Editing a nanobody against an RHS repeat protein

A phenylalanine, flanked along its strand by a tyrosine and a tryptophan, marked the binding site on the target, an RHS repeat domain-containing protein from Rosenbergiella epipactidis. All structures and binding outcomes here were computed, and none was measured.

Target sequence: RYRSASNELNHFEYDAVGQLTTTRNGQGEVITREWDSRGRMIGLRNPNQQRYQFIWGADSQLIAQVGLDGVTTRHYYDAAGRARAQTFAHDH

Starting nanobody: QVQLQESGGGLVQAGGSLRLSCAASGRTFLLGNVGWFRQAPGKEREFVAAINLEDGSTKYVDSVKGRFTISRDNSKNTVYLEMNSLKPEDTAVYYCGASLLPYYLYRVPIYYQYWGQGTQVTVSS

Numbering runs sequentially along each chain, without an antibody scheme. Each mutant was built from the baseline, the best design so far, and compared with it. Edited residues are always the nanobody's.

1. Y114K replaced a CDR3 tyrosine that hydrogen-bonded to target Y52. The model said it weakened the interface. Lysine found no steady partner, and CDR1 lost several contacts. A flexible, charged chain probably suited this aromatic neighbour poorly.

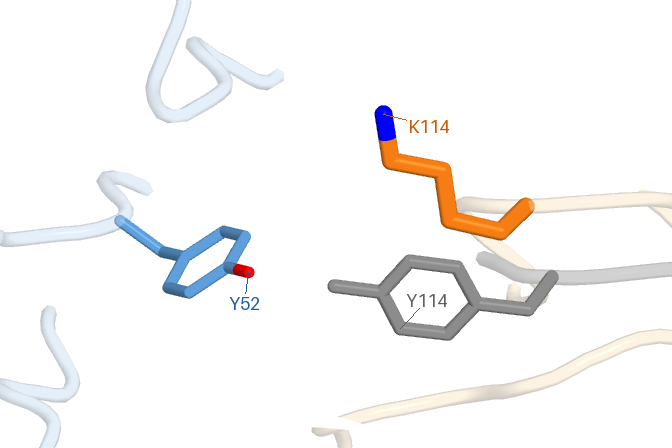
Y114K beside target Y52, with the old side chain gray, the new one orange and target residues blue. Here and below, any dashes link polar atoms that lie close in one sampled model; the discussion ignores those that don't recur across predictions.

2. F29L and I110D altered a CDR1 ring resting on target T23, N25, E29 and I31, and a CDR3 residue against target H75 and Y77. The predicted outcome was a large loss. The mutant could not be placed reliably. Either the missing ring or a charge in a packing position could have been responsible.

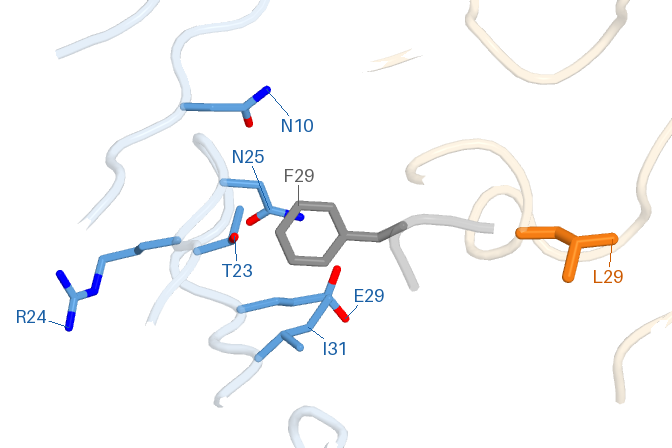
F29L, laid onto the baseline pose, near target T23, N25, E29 and I31.

3. I110V shortened the isoleucine touching target H75 and Y77. The computed verdict was improved binding, and this became the baseline. Valine kept H75 and exchanged Y77 for A83, suggesting that a smaller hydrophobic group fitted this spot better.

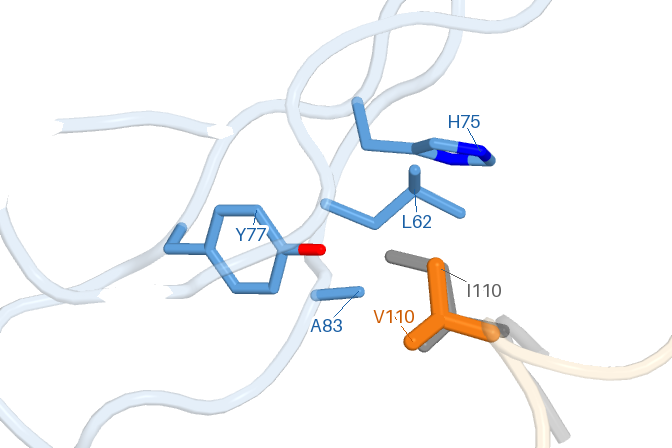
I110V among target L62, H75, Y77 and A83.

4. V108T changed a CDR3 residue with no steady contact, and Y114F removed the hydroxyl from the tyrosine bonded to target Y52. The model said the pair strengthened the interface, and both were carried forward. F114 packed against Y52, while T108 remained free and nanobody Y104 lost a hydrogen bond to the target's G39 backbone. Ring packing may have helped, but neither edit was tested alone.

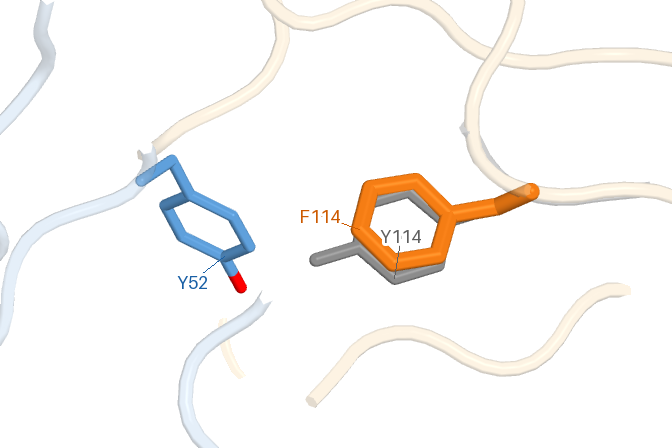
Y114F beside target Y52.

5. L100W enlarged a CDR3 leucine seated on target L44, Y52 and F54. Predicted engagement fell sharply. Tryptophan kept those partners, and new hydrogen bonds formed to target R33 and Y14, but nanobody L30 lost target N46. The bulky ring probably disturbed the surrounding fit.

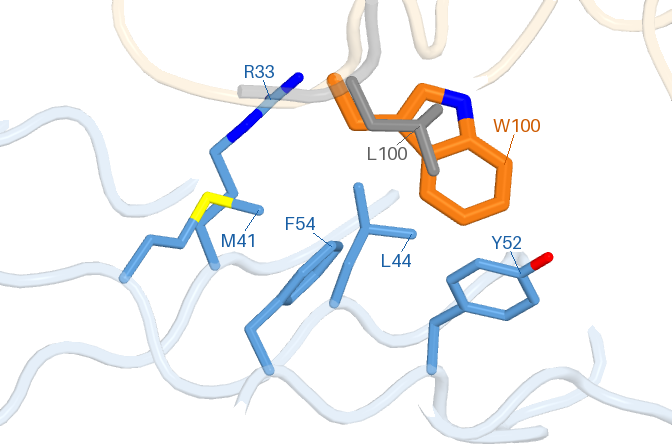
L100W among target R33, L44, Y52 and F54.

6. L101I and F114L changed the CDR3 residues lying on target M41 and F54, and on target Y52, respectively. The verdict was much weaker predicted binding. No dependable pose emerged. Both replacements were hydrophobic, so shape was the likelier problem, at either position or both.

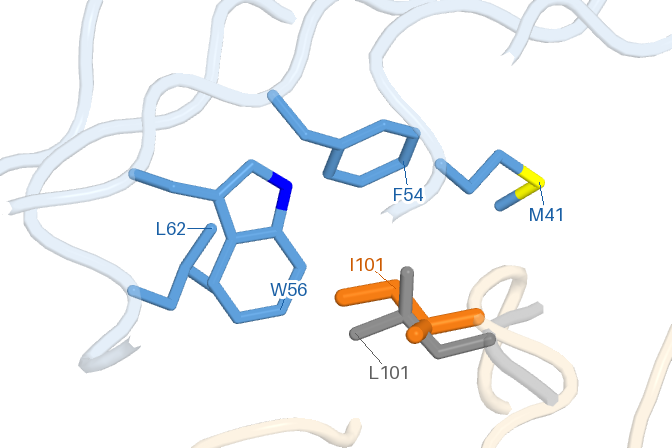
L101I near target M41, F54, W56 and L62.

7. E54D shortened a CDR2 glutamate that grazed target F12, L20, T23 and R33, while Y111R replaced a CDR3 ring on target W56 and L62. The model said the interface weakened. D54 made no steady contact. R111 kept both partners and hydrogen-bonded to the target's S60 backbone, but nanobody V110 lost target A83. Arginine may have covered this hydrophobic patch less well.

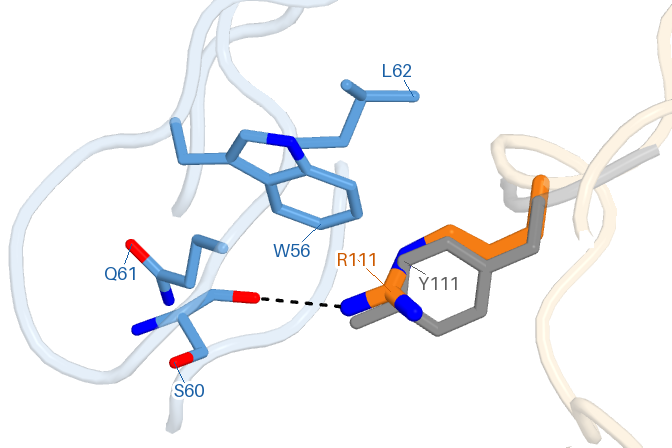
Y111R among target W56, S60, Q61 and L62.

8. E54D alone trimmed the same lightly engaged glutamate. The outcome for computed engagement was essentially no change, and the baseline stayed. Aspartate had no lasting partner. This pointed to Y111R as the likely cause of the preceding loss.

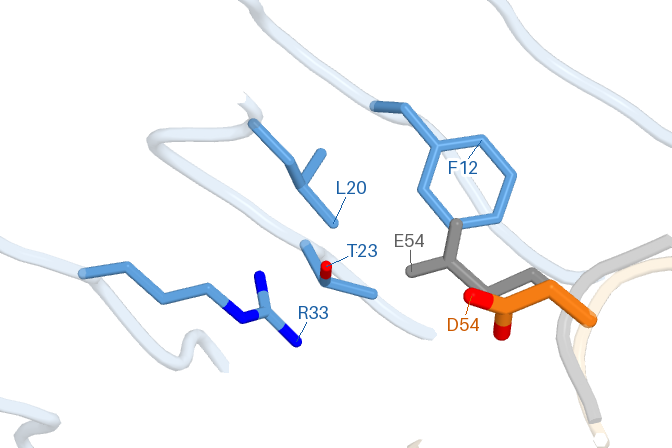
E54D near target F12, L20, T23 and R33.

9. L101W and L105Y enlarged two CDR3 leucines, one on target M41 and F54, the other brushing target W56. The predicted verdict was reduced binding. W101 added W56 and L62, and Y105 settled on W56, but nanobody L100 lost target F54 and nanobody P102 lost target M41. The added bulk apparently displaced existing packing.

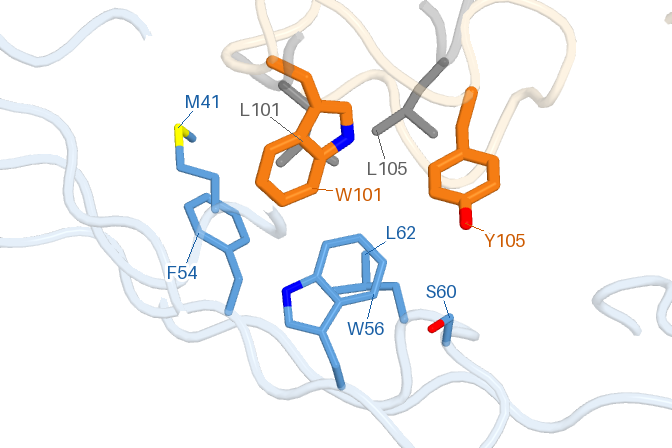
L101W and L105Y among target M41, F54, W56, S60 and L62.

10. L100F and L101V replaced the adjacent leucines that together covered target M41, L44, Y52 and F54. The model said the interface weakened greatly. It found no convincing pose. Enlarging one residue while shrinking the other probably spoiled their joint fit.

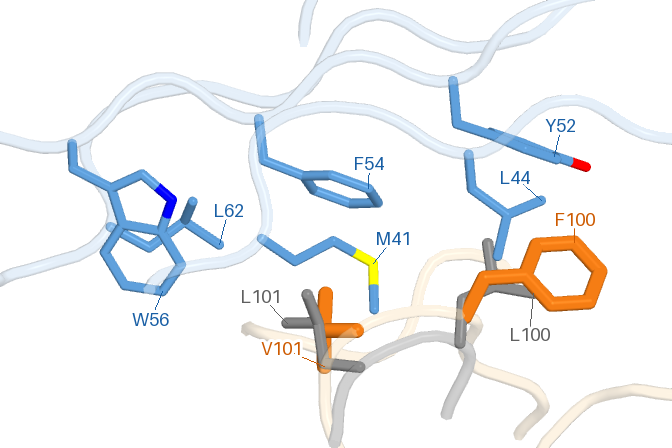
L100F and L101V near target M41, L44, Y52, F54, W56 and L62.

11. L30P replaced a CDR1 leucine on target I31, N46 and Y52, and Y104K a CDR3 tyrosine skimming target G39 and R40. The computed outcome was a loss. Neither new residue held a contact, and the nanobody shifted. Proline may have constrained CDR1, though lysine near target R40 could also have been unfavorable.

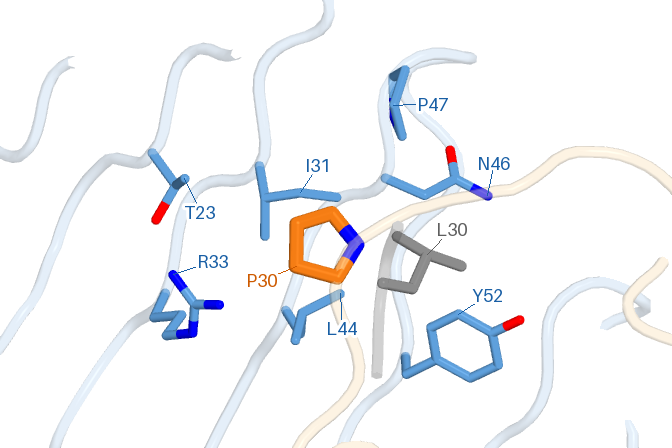
L30P near target T23, I31, L44, N46 and Y52.

12. F29S and L101N made two hydrophobic residues polar: the ring on target T23, N25, E29, I31 and P47, and the leucine on target M41 and F54. The verdict was greatly reduced binding in the prediction. The pose became uncertain, plausibly because both loops gave up nonpolar packing surface.

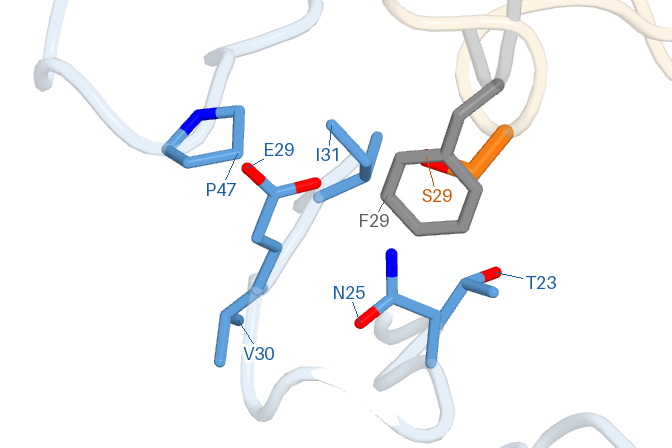
F29S near target T23, N25, E29, I31 and P47.

13. L101M changed the leucine on target M41 and F54, and V110I restored isoleucine where valine touched target H75 and A83. The model said these edits weakened the interface. Methionine exchanged M41 for W56, isoleucine returned from A83 to Y77, and nanobody L100 lost target F54. Undoing the favorable valine edit could explain the result, so methionine's share was unclear.

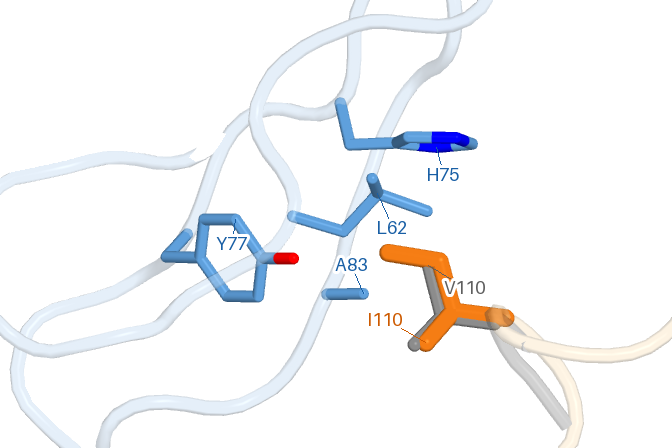
V110I among target L62, H75, Y77 and A83.

14. F114I removed the ring lying against target Y52. Predicted engagement declined. Isoleucine made no steady contact, and nanobody F29 lost target E29. As with lysine, the short contact list suggested that Y52 was best met by an aromatic ring.

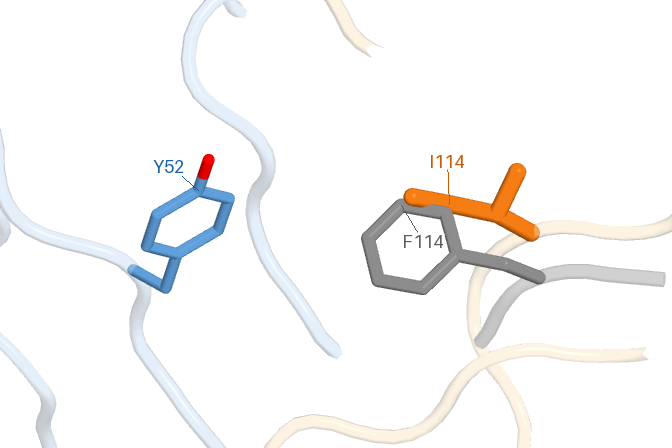
F114I beside target Y52.

15. R27G removed a CDR1 arginine that formed a salt bridge with target E29 and touched P47, while L30I reshaped the leucine on target I31, N46 and Y52. The computed verdict was improved binding, and both edits entered the baseline. G27 held no contact, I30 traded I31 for L44, and nanobody L101 gained target W56. The salt bridge was dispensable here, and either glycine's flexibility or isoleucine's shape may have improved the fit.

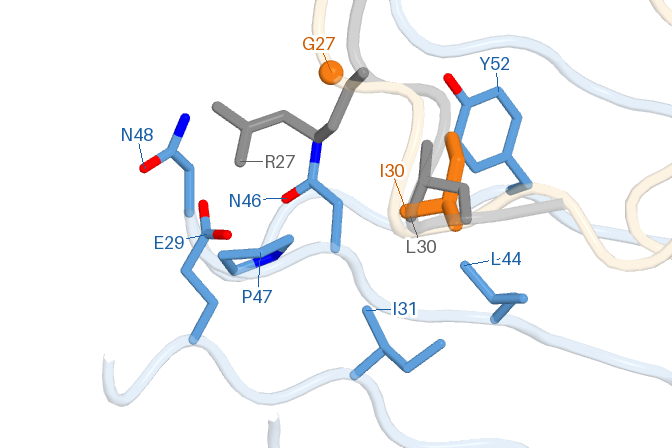
L30I and R27G near target E29, I31, L44, N46, P47 and Y52.

16. E54D was tried on the new baseline, where the glutamate had no steady partner. The model said it left the interface intact, and the baseline was retained. Aspartate was equally unengaged, consistent with a peripheral position.

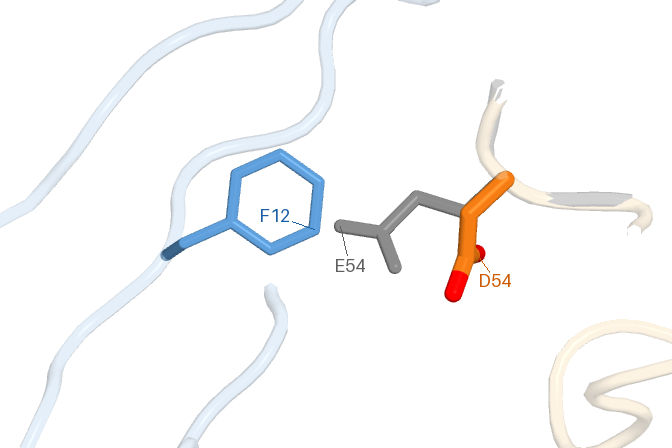
E54D near target F12.

17. L100F and L101Y put rings in place of the leucines covering target M41, L44, Y52, F54 and W56. The predicted outcome was a large loss. Both rings kept the old partners, but nanobody I30 lost target L44 and N46. Hydrogen bonds to target R33 and Y14 appeared, as with L100W, suggesting a similar distortion from excess bulk.

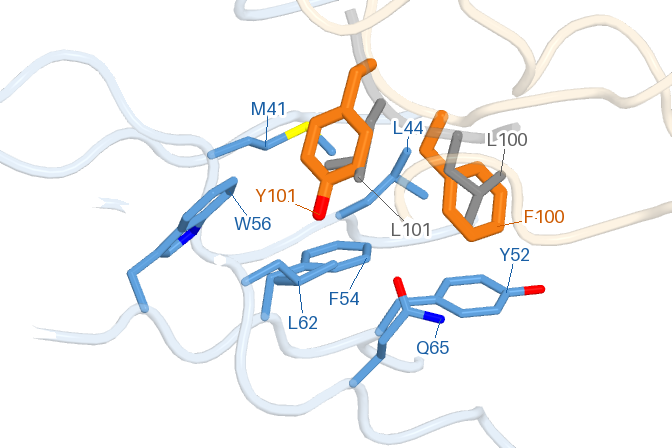
L100F and L101Y among target M41, L44, Y52, F54 and W56.

18. F29H and F114L replaced the phenylalanines on target T23, R24, N25, E29 and I31, and on target Y52. The verdict was reduced predicted binding. H29 kept only I31, and L114 had no steady contact. Both edits gave up packing, so each probably contributed.

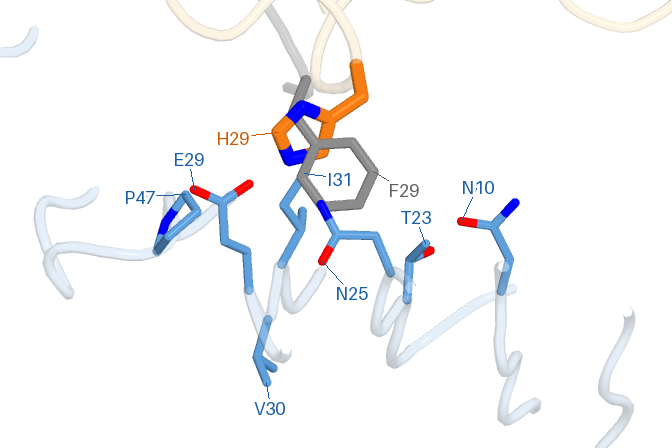
F29H near target T23, N25, E29 and I31.

The best design overall was mutant 15, carrying R27G, L30I, V108T, I110V and Y114F. It was predicted to bind far better than the starting nanobody, with a confidently modelled interface.

Final nanobody: QVQLQESGGGLVQAGGSLRLSCAASGGTFILGNVGWFRQAPGKEREFVAAINLEDGSTKYVDSVKGRFTISRDNSKNTVYLEMNSLKPEDTAVYYCGASLLPYYLYRTPVYYQFWGQGTQVTVSS

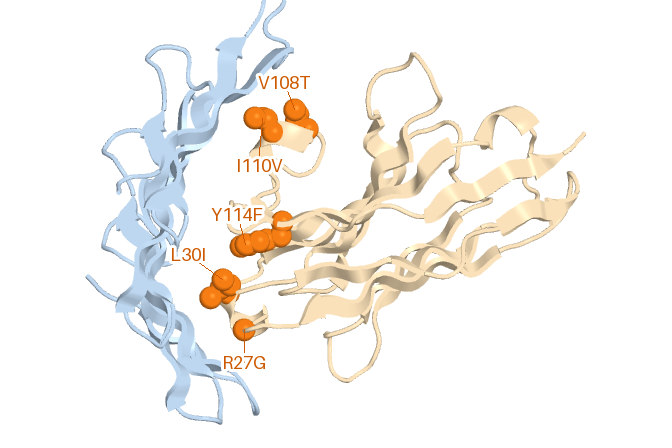
The final complex, with the target pale blue, the nanobody pale orange and side chains that differ from the start as orange spheres.

The predictions favored closely fitted hydrophobic side chains across the target's strands. At the centre, nanobody L100 and L101 covered target M41, L44, Y52, F54 and W56, with P102 on target W35 and Q113 on target F54. In CDR1, they favored phenylalanine at 29 over target T23 to N25, E29 and I31, and isoleucine at 30, together with glycine at 27, against target L44, N46 and Y52. Further along CDR3, they favored a small valine at 110 for target H75 and A83, tyrosine at 111 for target W56 and L62, and an aromatic ring at 114 for target Y52. Framework E44 formed a salt bridge with target R84, but its contribution was untested.

The predictions argued against larger rings at 100 or 101, losing the ring at 29 or 114, and polar or charged groups in the packing positions, although much of this evidence came from paired edits. Extra hydrogen bonds did not compensate for disturbed packing.